Engineer: A tyrosine on a helix, in a patch it shares with leucines, a methionine and an asparagine, marks this site on a Sel1 repeat-containing protein from Colwelliaceae. The binder is a nanobody.

The target sequence: MNKLMSNFTLLMVLLATSFFSHSMSDKLMEIEDYNKELKAAIRLYKENNYDKALPQLELFAKRGDKMSQYIVGTMYLNGQGTPQDLAKSYAWLTVANEQKSKAWLLPLKMLEEKLPADYLKTLNVEGEKYVTLYGAKSQRLKCKNERELGSKQPIHRCKKIEVKNGHYFVDEHQTYNAMID

The starting nanobody: EVQLVESGGGLVQPGGSLRLSCAASGFSIGDIFPIGWVRRAPGKGEELVARISAYDGDTSYADSVKGRFTISADISKNTAYLQMNSLRVEDTAVYYCARFPYDPFRGELGPDYWGQGTLVTVSS

Predicted complex (target, then binder):
């Protein structure tokens, strides 16, 4: 009786800890792997391999990487690796502009000047969804003014926070995966 | 759907002038997509001669043409121009009008659309 109850109790604890550990590891990525894969995605873009670059960069854009969000926004604007899609371009550029870079505002401002006002209202709603899903709060970025070496002015920059030793939090909010999980 | 049609090439003596035109269709040259001129001389590769983003007024020139060539845009005619002054024999080339994608890295991307080219010959 006591031995059987002890074994059942240990099994329930082991199942609970295993389930918890598996769930947390699905949302964590080693920083070394993260940086290696991000660098490879940017390299594909710089090599004009847009068909391979877009899905990889969009993955990192969903993970909150600001440069990836900006590049992907311009890829949808240019029709690189995809037909031109001004709605997706606007949404990605909106979340990228949490970085507050003047240069990154230019394509967004052009779209705001070119598109009808009623359509822009719809795009702004979608842009707010992207900020909610892929923005700094959801993707655990810290945004602050930082002094660069040799610069007189701080630069506003958003960087991922290490959530465990050597790991980033990653969550792409993939609606297609909701049916699987 | 994007088309670029060059005109204005021809034969000119050294020290002379020409004005090239590029009529664009399928997009506005007032958009953020730069438009410019690329030349190819016999036995040489392609050289970006001049580029303009009419939206923000940004221009750039090859060192070989600075002070002699001027790029401009007339948004109302959807046409870009290359004014070529003080022409030299080494300016002899086929000049292509080109459209560039918006480059998030500022100047690393090449053209995505090309015209058919117009020949400029500088000789006595």
């Amino acid at each position: 009786m006591n031995k059987l109850m002890s074994n059942f109790t240990l099994l329930m604890v082991l199942l609970a800890t295993s389930f918890f550990s598996h769930s947390m590891s699905d949302k964590l990525m080693e920083i070394e792997d993260y940086n290696k894969e991000l660098k490879a995605a940017i390299r594909l873009y710089k090599e004009n391999n847009y068909d391979k670059a877009l899905p990889q960069l969009e993955l990192f854009a969903k993970r909150g990487d600001k440069m990836s969000q900006y590049i992907v926004g311009t890829m949808y604007l240019n029709g690189q690796g995809t037909p031109q899609d001004l709605a997706k371009s606007y949404a990605w550029l909106t979340v990228a502009n949490e970085q507050k870079s003047k240069a990154w505002l230019l394509p967004l401002k052009m779209l705001e000047e070119k598109l009808p006002a009623d359509y822009l209202k719809t795009l702004n709603v979608e842009g707010e969804k992207y900020v909610t899903l892929y923005g700094a709060k959801s993707q655990r970025l810290k945004c602050k003014n930082e002094r660069e070496l040799g610069s007189k002015q701080p630069i506003h920059r958003c960087k991922k926070i290490e959530v465990k030793n050597g790991h980033y939090f990653v969550d792409e909010h993939q609606t297609y995966n909701a049916m699987i999980d | 759907e994007v088309q670029l049609v060059e005109s204005g090439g021809g034969l000119v003596q050294p020290g002379g002038s020409l004005r090239l035109s590029c009529a664009a269709s399928g997009f506005s040259i007032g958009d953020i997509f730069p438009i410019g001129w690329v030349r190819r001389a016999p036995g040489k590769g392609e050289e970006l001669v001049a580029r303009i983003s009419a939206y923000d007024g940004d221009t750039s020139y090859a060192d070989s043409v600075k002070g002699r060539f001027t790029i401009s845009a007339d948004i109302s005619k959807n046409t870009a121009y290359l004014q070529m002054n003080s022409l030299r024999v080494e300016d002899t080339a086929v000049y292509y009008c080109a459209r560039f994608p918006y480059d998030p890295f500022r100047g690393e991307l090449g053209p995505d659309y090309w015209g058919q080219g117009t020949l400029v010959t500088v000789s006595s």

How do they meet?

Analyst: Every structure and outcome here is computed, and none is measured. Numbering runs sequentially along each chain, not by an antibody scheme. That tyrosine is target Y70, which meets Y102 and P104 of the binder's CDR3. CDR1 lies against target L77, and CDR2 reaches target E113. Each variant is compared with the parent sequence, the best design so far.

Engineer: What comes of the binder swaps I32Y and Y102Q together?

Analyst: They are predicted to destabilize the complex severely. In the parent sequence, I32 in CDR1 rests on target L77, P107 and M110. Binder Y102 lies against target Y70, T74 and P107, and hydrogen-bonds to Y70 and the A103 backbone. Glutamine lacks the ring and tyrosine may crowd position 32, but the variant cannot be placed reliably, and neither swap can be singled out.

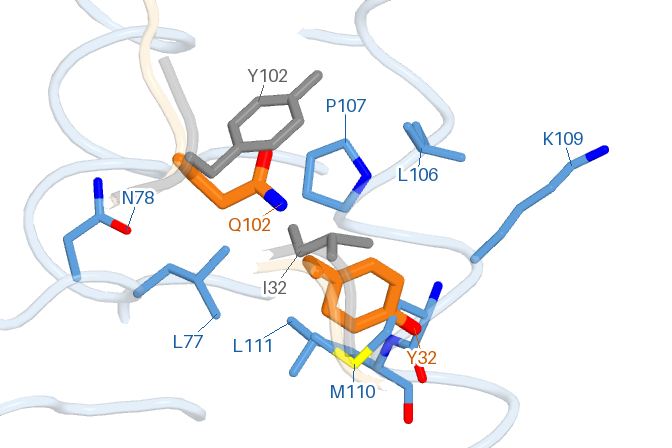
Y102Q and I32Y are laid onto the earlier pose near target L77, N78, P107 and M110, with old side chains gray, new ones orange and target residues blue. Throughout, dashed lines are the polar contacts of just the one model drawn; the text counts only contacts that most of the models share.

Engineer: And Y55R with P104G?

Analyst: This pair is expected to hurt badly. Binder Y55 in CDR2 covers target L106 and M110 and hydrogen-bonds to E113, while binder P104 sits against target Y45, Y70 and T74. No dependable pose emerges, perhaps because arginine puts charge on a greasy surface or glycine loosens the loop.

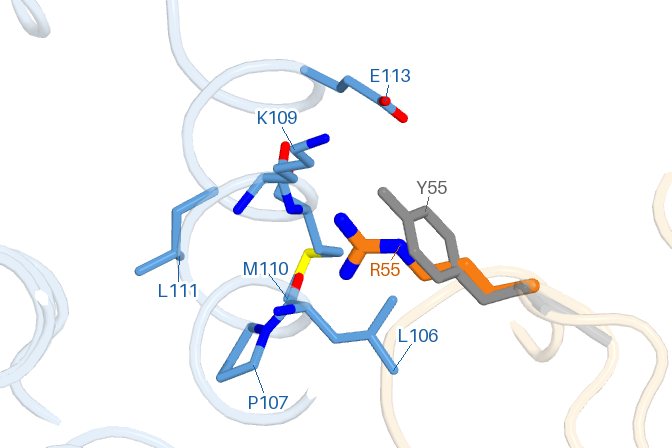
Y55R is overlaid on the earlier pose beside target L106, M110 and E113.

Engineer: What about L109I in CDR3?

Analyst: Predicted stability is essentially unchanged, so the parent sequence stays. Leucine only grazes target Y45, N48, Y50 and Q80, and isoleucine grazes the same set minus N48. Binder I32 loses target L77 at no evident cost.

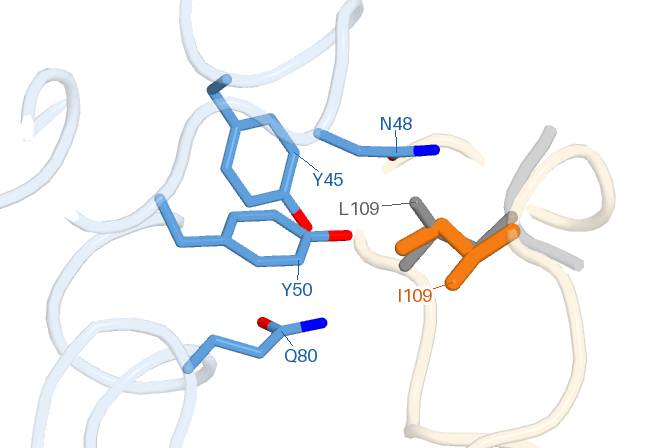
L109I is shown with target Y45, N48, Y50 and Q80.

Engineer: How does I32F fare?

Analyst: It is expected to hurt. The ring keeps target L77 and M110 but gives up P107, and neighbouring binder F33 comes off target L77. The extra bulk may disturb how CDR1 sits.

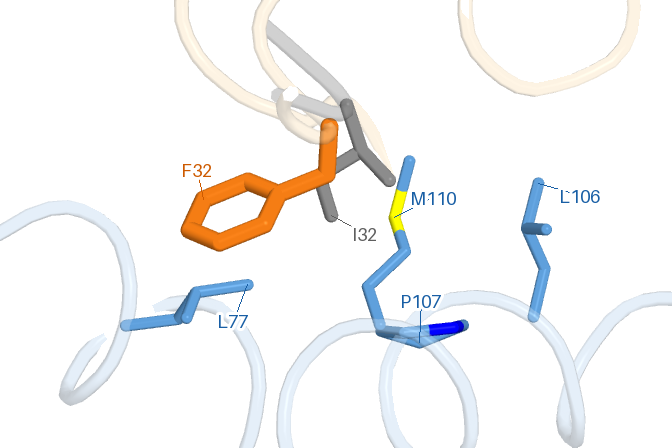
I32F appears among target L77, L106, P107 and M110.

Engineer: What does R106F do in CDR3?

Analyst: It is predicted to destabilize the complex greatly. The arginine only brushes target L106, yet the variant has no credible pose. The contacts don't explain this.

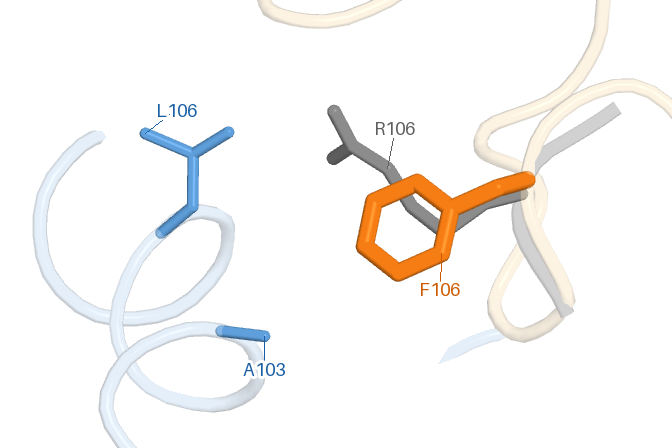
Binder swap R106F is shown beside target A103 and L106.

Engineer: And P104F?

Analyst: That swap is expected to hurt severely. Proline fits compactly against target Y45, Y70 and T74 while restraining the binder's backbone. Phenylalanine is larger and lacks that restraint, which may be why the model finds no convincing fit.

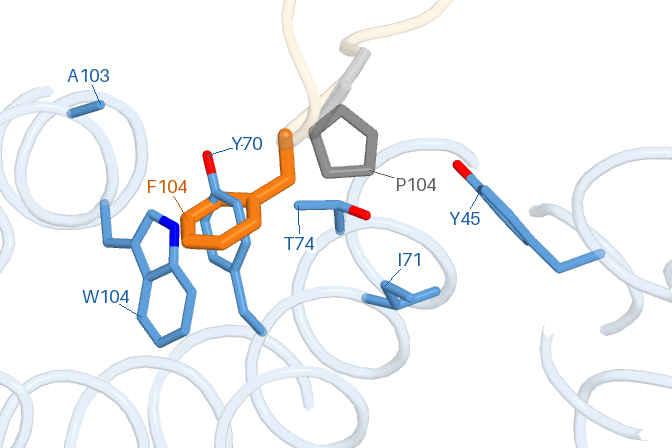
P104F is laid onto the earlier pose among target Y45, Y70, I71 and T74.

Engineer: What about P104L?

Analyst: Leucine is also predicted to destabilize the complex sharply, with no reliable placement against that patch. Hydrophobicity alone seems insufficient, so proline's shape or stiffness probably matters.

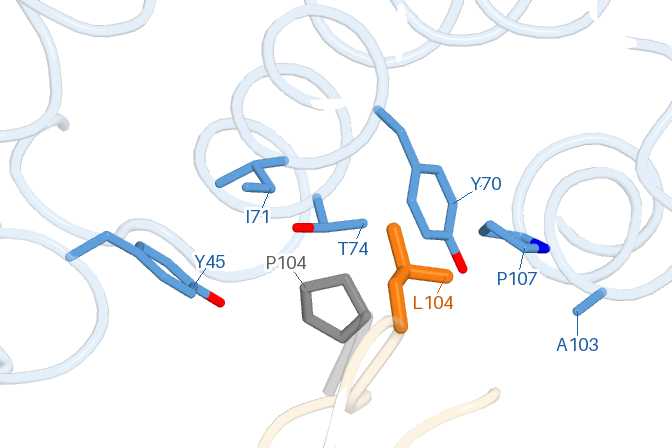
P104L is superimposed on the earlier pose near target Y45, Y70 and T74.

Engineer: How do P101Q and L109Y behave together in CDR3?

Analyst: They come out about neutral in the prediction and are not kept. Binder Q101 retains proline's contact with target N78 and adds a hydrogen bond to Q80, while binder Y109 settles on target M110. The pose shifts, and binder D56 gains a salt bridge to target K114. However, binder I32 trades target L77 and P107 for K114, and binder Y55 leaves target M110, so gains and losses may cancel.

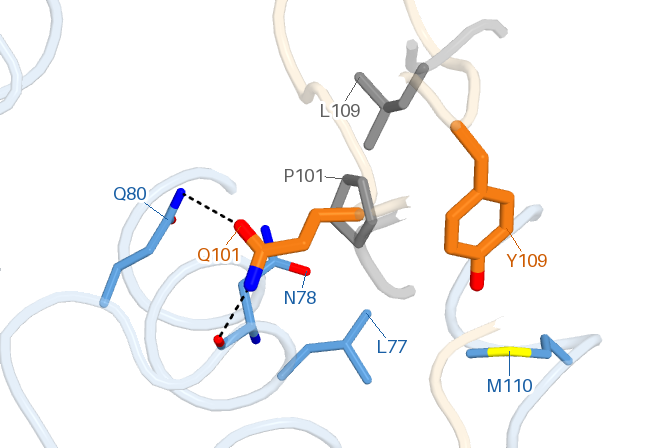
L109Y and P101Q are shown near target L77, N78, Q80 and M110, with the old binder laid onto the new pose.

Engineer: And Y102R with P104N?

Analyst: A large destabilization is predicted, with no trustworthy pose. Both original residues lie against target Y70 and T74, and flexible polar replacements probably cannot reproduce the fit of their rings.

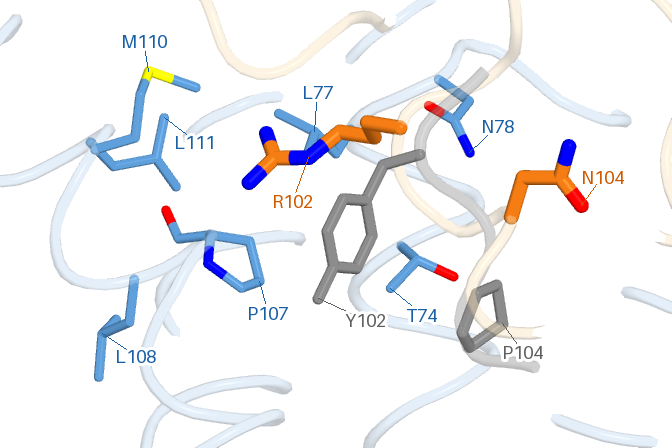
Y102R and P104N are overlaid on the earlier pose near target T74, L77, N78 and P107.

Engineer: What happens with F33L in CDR1 and D56M in CDR2?

Analyst: They are predicted to stabilize the complex greatly, and this variant becomes the parent sequence. Binder L33 keeps target L77 and adds N78. Where the aspartate skimmed target L106, methionine lies against target K114, plausibly along the lysine's hydrocarbon stem. The pose shifts: binder I32 moves from target L77, P107 and M110 to L111 and K114, and binder R99 hydrogen-bonds to the target N78 backbone. The gain may come from this reseating, and the credit belongs to the pair.

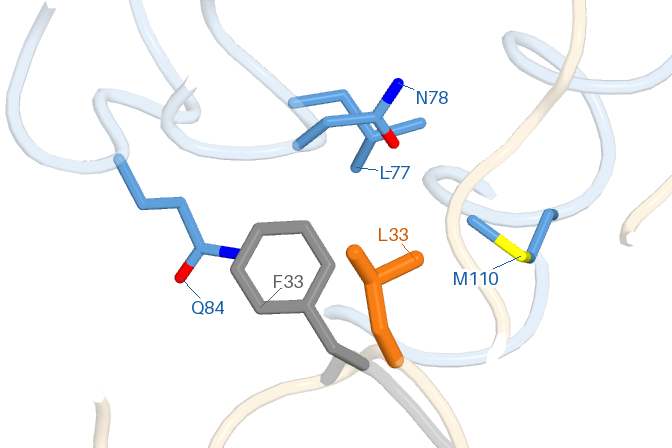
F33L is shown with target L77, N78, Q84 and M110, with the old binder laid onto the new pose.

Engineer: On that parent sequence, what does I32L do?

Analyst: It is expected to hurt. Leucine holds target K114 but loses L111, suggesting that isoleucine's branch near the backbone fits this spot better.

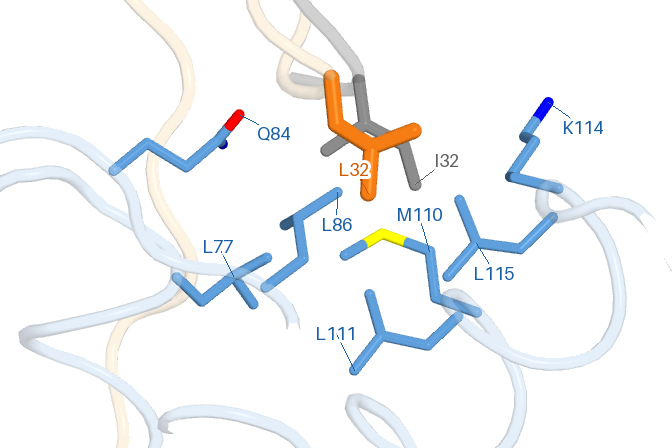
I32L appears near target L86, M110, L111 and K114.

Engineer: And S53E in CDR2 with F105W in CDR3?

Analyst: Together they are predicted to destabilize the complex heavily. Binder S53 hardly reaches target K114, whereas binder F105 rests on target Y45, K46 and I71. Tryptophan may be too large or glutamate poorly accommodated, but without a reliable pose the cause stays open.

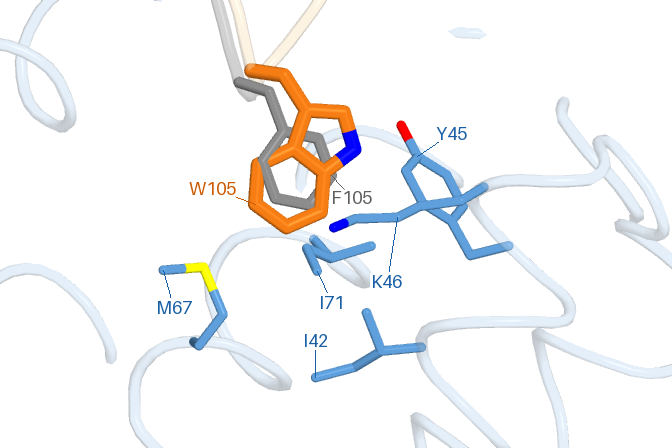
F105W is shown beside target Y45, K46, M67 and I71.

Engineer: What about I32L combined with M56F?

Analyst: The combination is expected to hurt. Binder F56 keeps methionine's contact with target K114, but position 32 exchanges target L111 and K114 for L86, and binder L33 loses target L77. Since I32L is unfavorable alone, phenylalanine cannot be blamed separately.

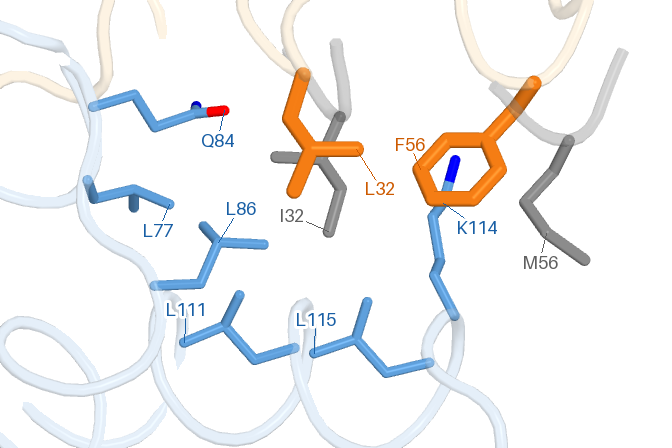
I32L and M56F appear with target L77, L86, L111 and K114.

Engineer: How does L33F do alongside D58R in CDR2?

Analyst: This variant is predicted to destabilize the complex. The restored ring adds target M110 to L77 and N78, while position 58 has no steady contact before or after. Despite some gains elsewhere, binder I32 loses target L111 and binder M56 loses target K114. The larger ring may displace them, though the charge reversal could also contribute.

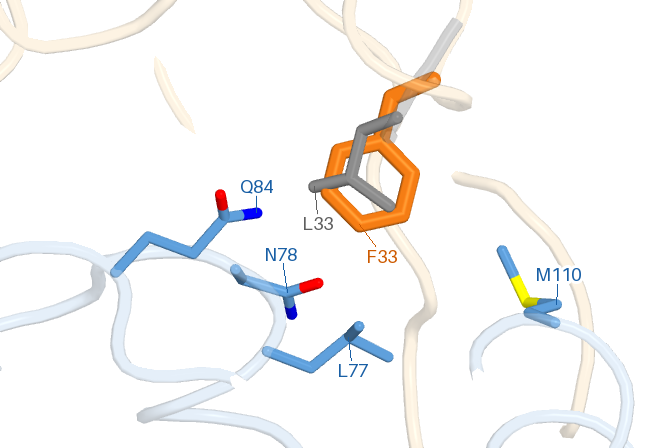
L33F is shown among target L77, N78, Q84 and M110.

Engineer: And L109F with D112A, both in CDR3?

Analyst: They are expected to help, and both enter the parent sequence. Leucine only brushes target M110, but phenylalanine spreads over target L77, L106, P107 and M110, a nonpolar surface suited to a ring. Binder I32 loses target L111 but gains L86, M110 and a backbone hydrogen bond to Q84. Position 112 has no steady contact either way, so the ring is the more visible explanation, though no variant isolates it.

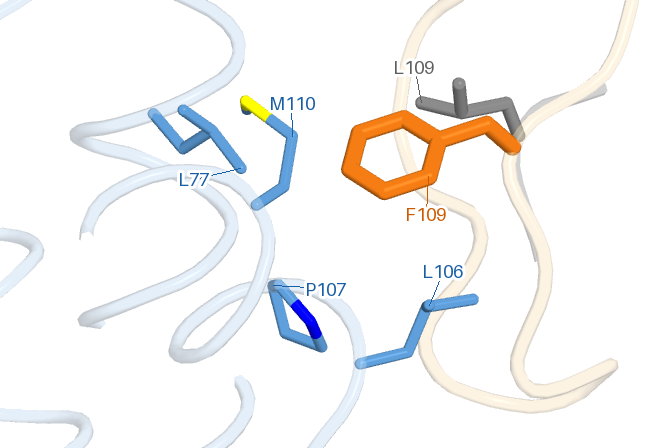
L109F appears with target L77, L106, P107 and M110.

Engineer: What does P101I do?

Analyst: It is predicted to stabilize the complex and is carried forward. Both side chains lie against target N78, so the contacts don't explain the gain. Isoleucine might fill the space better or let the backbone relax.

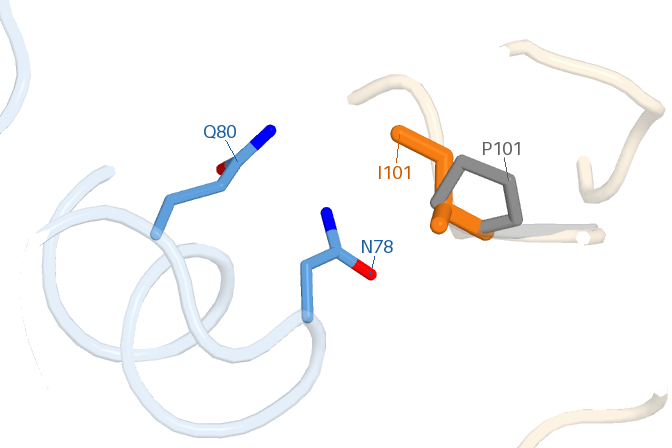
P101I is shown beside target N78 and Q80.

Engineer: Which design ranks highest overall?

Analyst: The one carrying F33L, D56M, P101I, L109F and D112A. Its interface is confidently modelled, and its complex is predicted to be far more stable than the starting one.

Its sequence: EVQLVESGGGLVQPGGSLRLSCAASGFSIGDILPIGWVRRAPGKGEELVARISAYMGDTSYADSVKGRFTISADISKNTAYLQMNSLRVEDTAVYYCARFIYDPFRGEFGPAYWGQGTLVTVSS

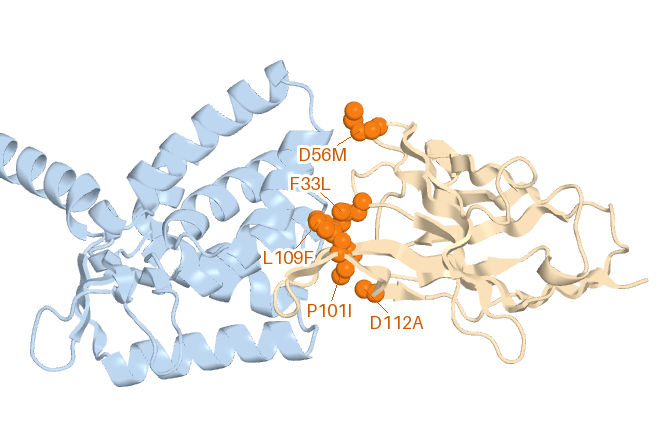
The whole final complex is shown with the target pale blue, the binder pale orange and side chains that differ from the start as orange spheres.

Engineer: So what does this target want from a binder?

Analyst: The predictions favor a CDR3 with tyrosine at 102 and proline at 104 against target Y70 and T74, plus phenylalanine at 105 on target Y45 and K46. Around that core, they favor leucine at binder 33 and isoleucine at 101 against target N78, and phenylalanine at binder 109 over target L106, P107 and M110. Isoleucine suits binder 32, among target L86, M110, K114 and L115. In the best design, target K114 also meets binder M56 and forms a salt bridge with binder D58. Several of these preferences rest only on paired swaps.

The predictions argue against replacing binder P104, putting leucine or an aromatic ring at 32, or exchanging R106 for phenylalanine. Glutamine or arginine at 102, arginine at 55 and tryptophan at 105 also look risky, although each appears only alongside another swap.